Mutating a minibinder against an anti-sigma factor antagonist

A phenylalanine on a target loop marked this site, alongside helices bearing small, hydrophobic and charged side chains. The target was an anti-sigma factor antagonist from unclassified Candidatus Omnitrophota, and the 73-residue minibinder met it with its first and third helices. Every structure here was predicted, and every statement about binding was drawn from those models without any measurement.

Target sequence: MKIQMTNQGDVSVVELEGELDFHSSPELRSRLGELASKQAPKILIDLKKVGYMDSSGIATFVEAFQKTKRYHGRLILADLTPAVRGIFEIAKLESIFEIATDQDEAMNRFAGKN

Starting binder sequence: SNADEDNAAVEQMMRRMAAEFEASIRDDPEKMRKFRELAAEFERRVEEVKRNGGDMMDLMVWLLDGMDAIAAQ

Co-folded model of the target and the binder:
Amino acid sequence: MKIQMTNQGDVSVVELEGELDFHSSPELRSRLGELASKQAPKILIDLKKVGYMDSSGIATFVEAFQKTKRYHGRLILADLTPAVRGIFEIAKLESIFEIATDQDEAMNRFAGKN
Amino acid sequence: SNADEDNAAVEQMMRRMAAEFEASIRDDPEKMRKFRELAAEFERRVEEVKRNGGDMMDLMVWLLDGMDAIAAQ
Repeated sequence: MKIQMTNQGDVSVVELEGELDFHSSPELRSRLGELASKQAPKILIDLKKVGYMDSSGIATFVEAFQKTKRYHGRLILADLTPAVRGIFEIAKLESIFEIATDQDEAMNRFAGKN
Repeated sequence: SNADEDNAAVEQMMRRMAAEFEASIRDDPEKMRKFRELAAEFERRVEEVKRNGGDMMDLMVWLLDGMDAIAAQ
């Protein structure tokens, strides 16, 4: 799995590519933990190129969400593929997360434009 | 309530995660031994959360930590 991290203003943009499972989730957990340790105020996770995810992937996002919430940061997931969206729906955890259609919508929400 | 529904959904997800992890390590006897210990403690903690009204998301993070530590060996 590839993890690309950039900044767009005060938004930390995390773009993922490949499969998110028990083999790849430890690196992602480490990278998101680094953002949380620096109290990144706005984290955008782009899932556009994630074709497969198991429960370890969802748990990784739960951890990131909880850490971000503790310092009053905000985390948005964006560009879920149909396969990944199905996993969130089956798990019934989509209400816990803020999910945007794409990066543009996420950026508008971070800016308060809804 | 949404909190009760969230806890139930998280518990179900943790059980799926545990089953997926077990399948991924079934050919490694040493990891399987450690996983059985983790799973036994997981069951005790699930009952504690249900009894005391705690947060299943905290337990999910604990379980993920344990599984990642086993996988890294």

The first variant carried M17Y in helix 1, where the binder's Met17 lay against target Phe22, Ser55 and Ala59. Predicted binding was weaker, and methionine stayed. The variant could not be placed reliably on the target, perhaps because a rigid ring fitted poorly where a flexible chain had been.

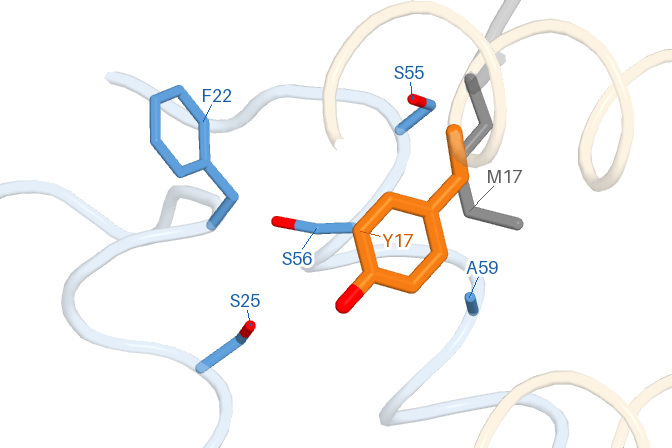
M17Y near target Phe22, Ser55 and Ala59, with the old side chain gray, the new one orange and target residues blue. Dashes in these pictures mark polar contacts in a single prediction; the discussion ignores those that don't recur across predictions.

A71L changed a helix 3 alanine that had no consistent contact with the target. The mutation was predicted to boost binding and entered the parent sequence. Leu71 reached target Phe22, so the longer side chain probably helped by covering more of the aromatic ring.

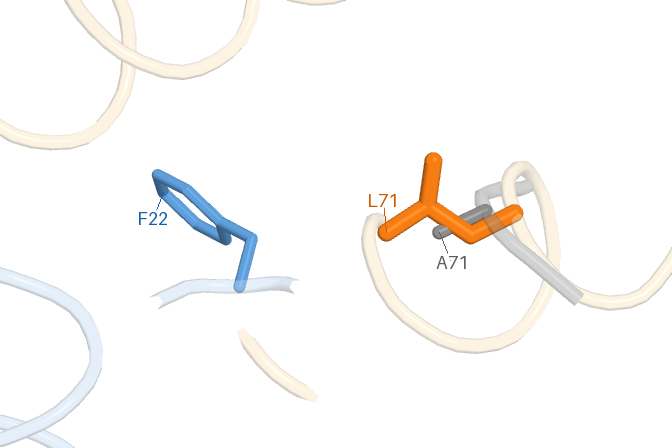
A71L beside target Phe22.

In helix 1, R16L replaced an arginine that only grazed target Ser55 and Ile90. The predicted effect was positive, and this mutation was also carried forward. Leu16 merely brushed Ser55, so the contacts did not explain the gain.

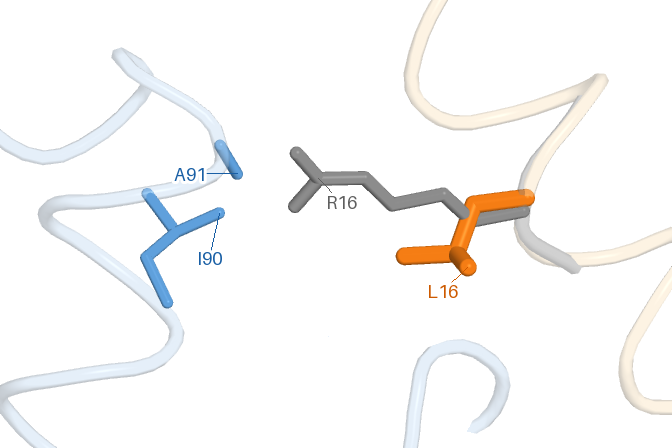
R16L with target Ile90 and Ala91.

F21T altered the binder's Phe21, which rested on target Phe22 from helix 1. This variant was expected to be a much weaker binder and was dropped. No dependable bound arrangement emerged, suggesting that a small, polar threonine could not substitute for the packing between aromatic rings.

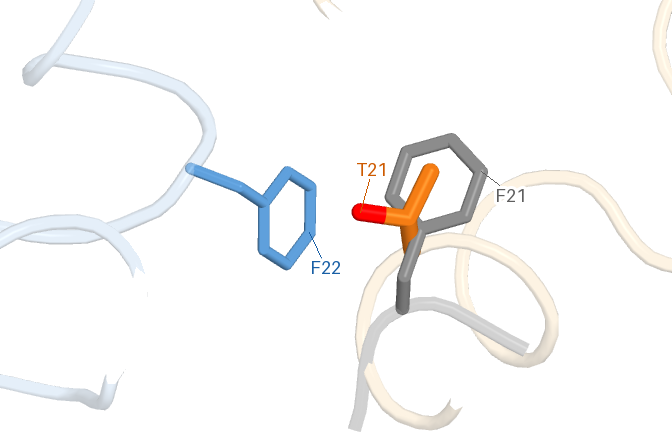
F21T next to target Phe22.

E20A removed a helix 1 glutamate that hydrogen-bonded to both the side chain and backbone of target Ser55, while lying near the like charge of target Asp54. Predicted binding was far weaker, so Glu20 remained. The binder's placement became uncertain. The hydrogen bonds were probably worth more than any relief from charge repulsion.

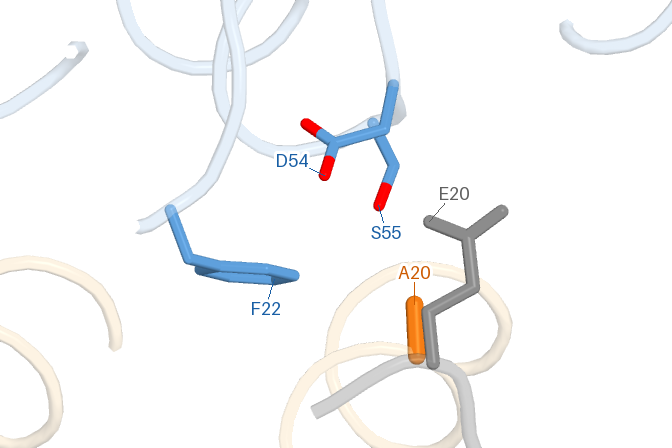
E20A with target Phe22, Asp54 and Ser55.

In helix 3, D65P replaced an aspartate that formed a salt bridge with target Arg29 and sat close to target Glu63. The mutation was predicted to diminish binding greatly and was discarded. Pro65 made no lasting contact. Binder Met13 left target Ser55 and binder Met67 left Phe22, although binder Met60 and Asp68 gained packing on target Glu63 and Pro26, respectively. The lost salt bridge was a likely cause, and proline, lacking a backbone amide hydrogen, may also have distorted the helix.

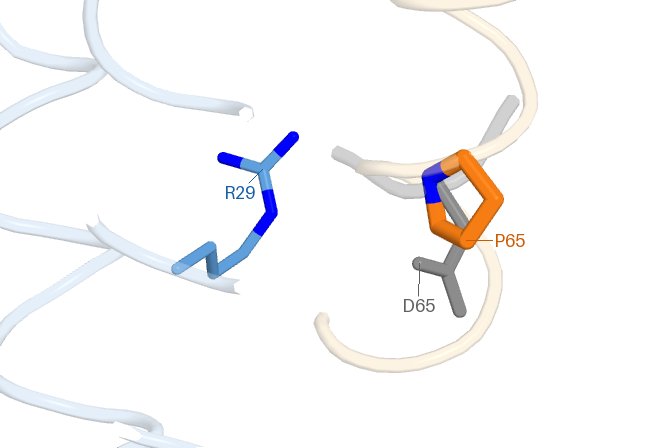
D65P opposite target Arg29.

A9I enlarged the helix 1 alanine that sat against target Lys92. The predicted effect was negative, and the parent sequence stood. Ile9 kept Lys92 and added target Ile96, but binder Met13 lost target Ser55. The extra bulk may have nudged the next helical turn out of place.

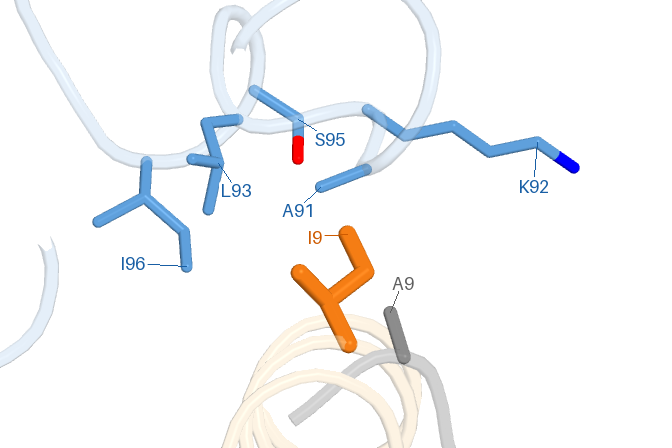
A9I among target Lys92, Leu93 and Ile96.

L64V shortened a helix 3 leucine nestled against target Arg29, Ser56 and Ala59. Predicted binding was much weaker, and leucine was retained. Val64 touched only Arg29, and binder Met67 came away from target Phe22. Valine was still hydrophobic but apparently lacked the reach to fill the space over the small target residues.

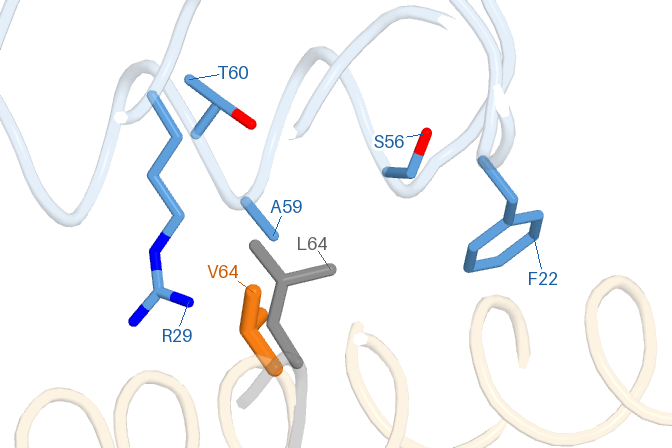
L64V with target Phe22, Arg29, Ser56 and Ala59.

One turn along helix 3, D68L replaced another aspartate salt-bridged to target Arg29. The variant was expected to be a far weaker binder and was set aside. It docked differently, with Leu68 in glancing contact with target Ser55, Ile87 and Ile90. The charge pair had probably helped to orient the binder.

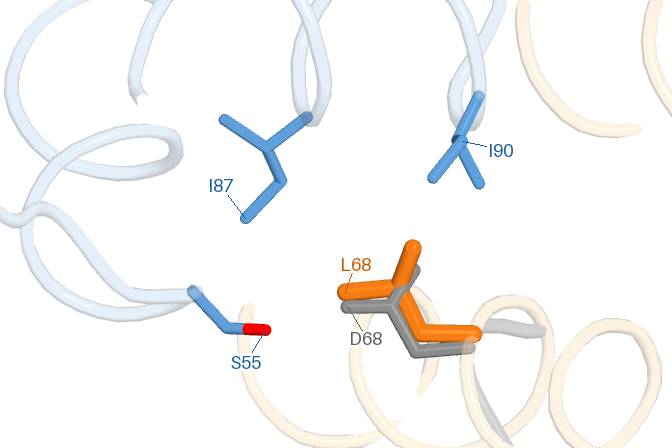
D68L near target Ser55, Ile87 and Ile90, with the old binder laid onto the new pose.

L64K put a positive charge where binder Leu64 met target Arg29, Ser56 and Ala59. It was predicted to diminish binding and was not kept. Lys64 held on to Arg29 and Ser56 and hydrogen-bonded to target Ser25, but lost Ala59. Binder Glu20 gained target Phe22, while binder Met67 lost it and binder Met57 lost target Gln66. Lysine's long chain may have replaced leucine better than valine had, though it left Ala59 and brought a like charge toward Arg29.

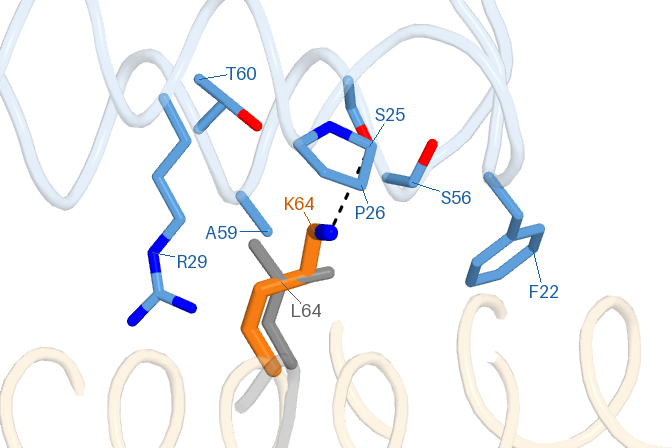
L64K with target Ser25, Arg29, Ser56 and Ala59.

A9M placed a long, flexible side chain where binder Ala9 touched target Lys92. The predicted effect was strongly negative, and alanine stayed. The model gave no trustworthy complex, which hinted that room was limited even for an unbranched residue.

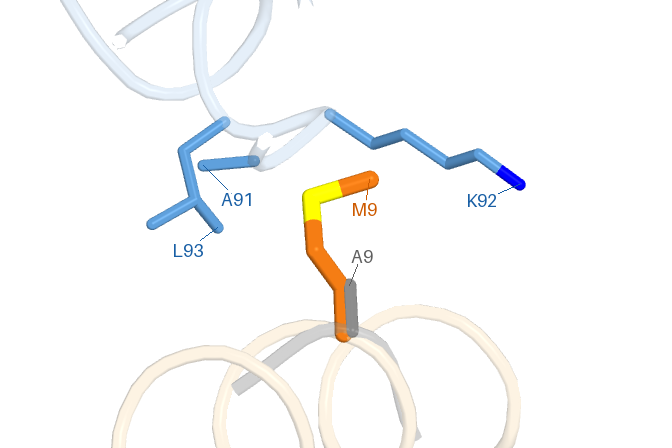
A9M near target Ala91, Lys92 and Leu93, with the variant laid onto the parent's pose.

A9D swapped the same alanine, next to target Lys92, for an acid. Predicted binding was far weaker, leaving the parent sequence unchanged. A salt bridge with the lysine was conceivable, but no convincing binding mode appeared. Aspartate is larger than alanine and less favorable in a helix, and either property could have mattered.

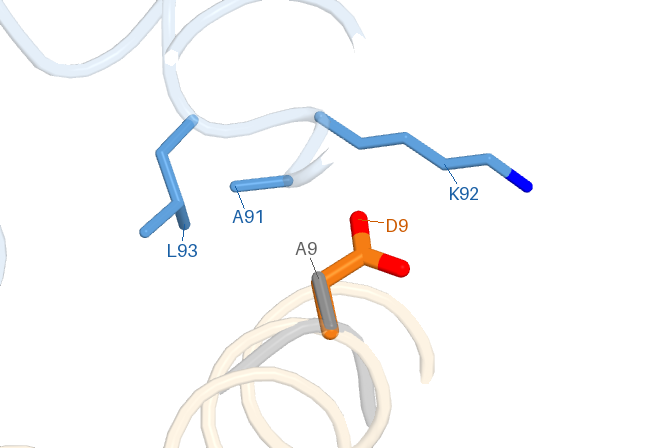
A9D near target Ala91, Lys92 and Leu93, with the variant superimposed on the parent's pose.

Early in helix 3, D58Y replaced an aspartate that hydrogen-bonded to target Gln66 and formed a salt bridge with target Arg70. The mutation was predicted to diminish binding sharply and was rejected. Tyr58 only skimmed those residues, and its ring presumably offered little in return for the lost polar bonds.

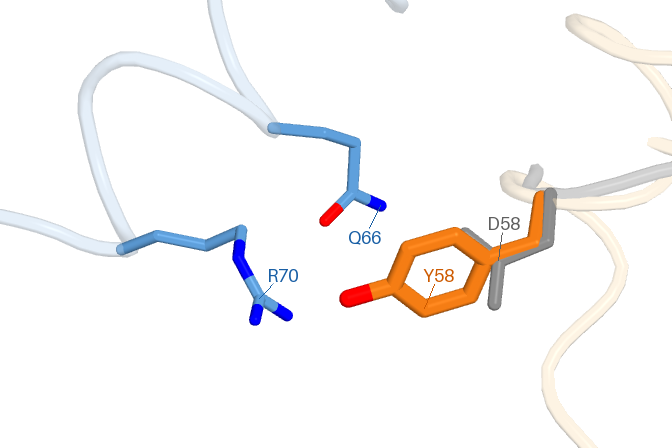
D58Y facing target Gln66 and Arg70.

E20D shortened the binder glutamate that hydrogen-bonded to target Ser55 near Asp54, while preserving its charge. The variant was expected to be a much weaker binder, and glutamate was kept. Asp20 still bonded to the serine side chain and now leaned on target Phe22, but it lost the backbone hydrogen bond and remained close to Asp54. Together with E20A, this suggested that the position needed enough length to reach the target backbone.

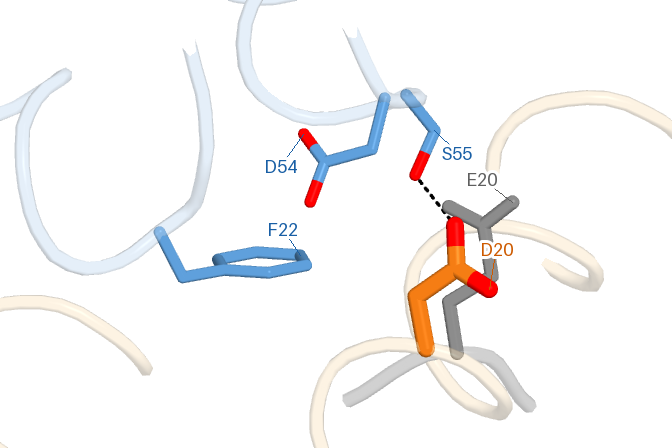
E20D with target Phe22, Asp54 and Ser55.

L71T exchanged the binder leucine lying on target Phe22 for a smaller, polar residue. Predicted binding was much weaker, so Leu71 stayed. Like the original alanine, Thr71 had no persistent target contact, and binder Met13 also lost target Ser55. Both variants at this position pointed to the value of hydrophobic reach toward Phe22.

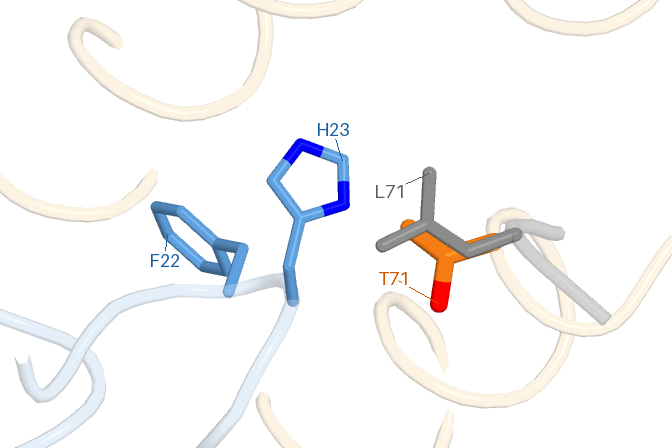
L71T beside target Phe22 and His23.

D55E lengthened an aspartate in the binder loop before helix 3, where it lightly touched target Gln66. The predicted effect was negative, and the mutation was dropped. Glu55 made no regular contact, but so marginal a loss did not readily account for the result.

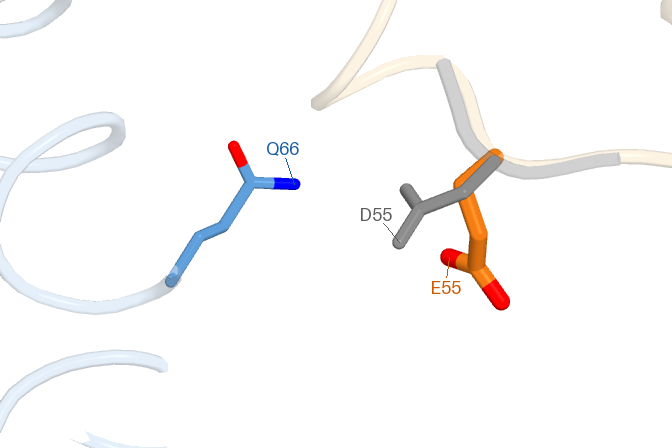
D55E near target Gln66.

D65Y put an aromatic residue in place of binder Asp65, which paired with target Arg29 near the like-charged Glu63. The variant was expected to be a far weaker binder and was not adopted. Tyr65 packed against Glu63 and hydrogen-bonded to it, but the salt bridge was gone. Proline had lost the same bridge, making it the likeliest shared cause.

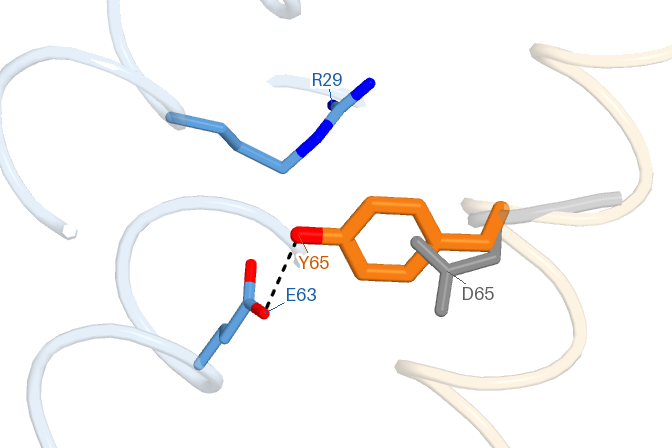
D65Y with target Arg29 and Glu63.

In helix 1, M13L replaced a methionine that lay against target Ser55, Ile58, Ala91 and Leu93. Predicted binding was much stronger, and the variant became the parent sequence. Leu13 traded Ala91 for target Ala59 and kept the rest. Nearby, binder Ala9 gained target Leu93, binder Leu16 settled onto Ser55 and binder Met60 reached Glu63, while binder Met17 lost Phe22. The compact, branched leucine probably fitted this hydrophobic patch better and let its neighbors seat more closely.

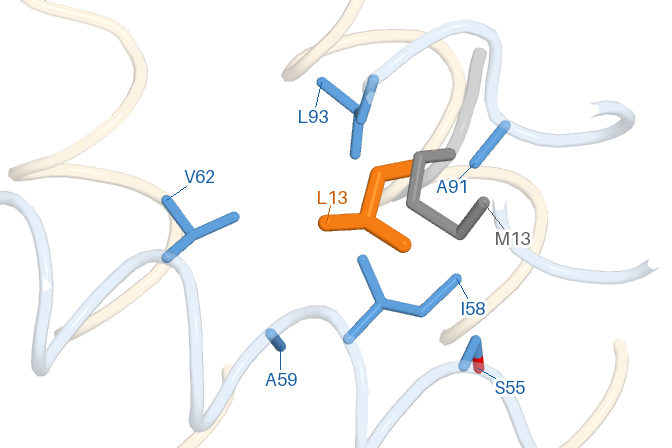
M13L among target Ser55, Ile58, Ala59, Ala91 and Leu93.

The best design overall combined A71L, R16L and M13L. Its predicted binding was far stronger than that of the starting design, and its interface was modelled with confidence.

Final binder sequence: SNADEDNAAVEQLMRLMAAEFEASIRDDPEKMRKFRELAAEFERRVEEVKRNGGDMMDLMVWLLDGMDAILAQ

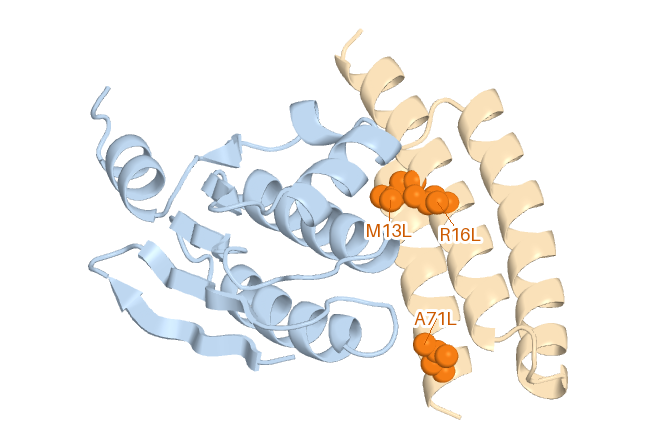
The whole final complex, with the target pale blue, the binder pale orange and the side chains changed by M13L, R16L and A71L as orange spheres.

The predictions favored well-fitted hydrophobic side chains on the binder: leucine at 13 against target Ile58, Ala59 and Leu93, leucine at 64 over Ala59, and Phe21 and Leu71 around target Phe22. They also preferred leucine to arginine at 16 and methionine to tyrosine at 17. Around this packing they favored acids, with a full-length glutamate at 20 for target Ser55, aspartate at 58 for target Gln66 and Arg70, and aspartates at 65 and 68 for target Arg29. They argued against enlarging binder Ala9, shortening the side chains at 20, 21, 64 or 71, placing lysine at 64, or trading the salt-bridging acids for proline or bulky uncharged residues.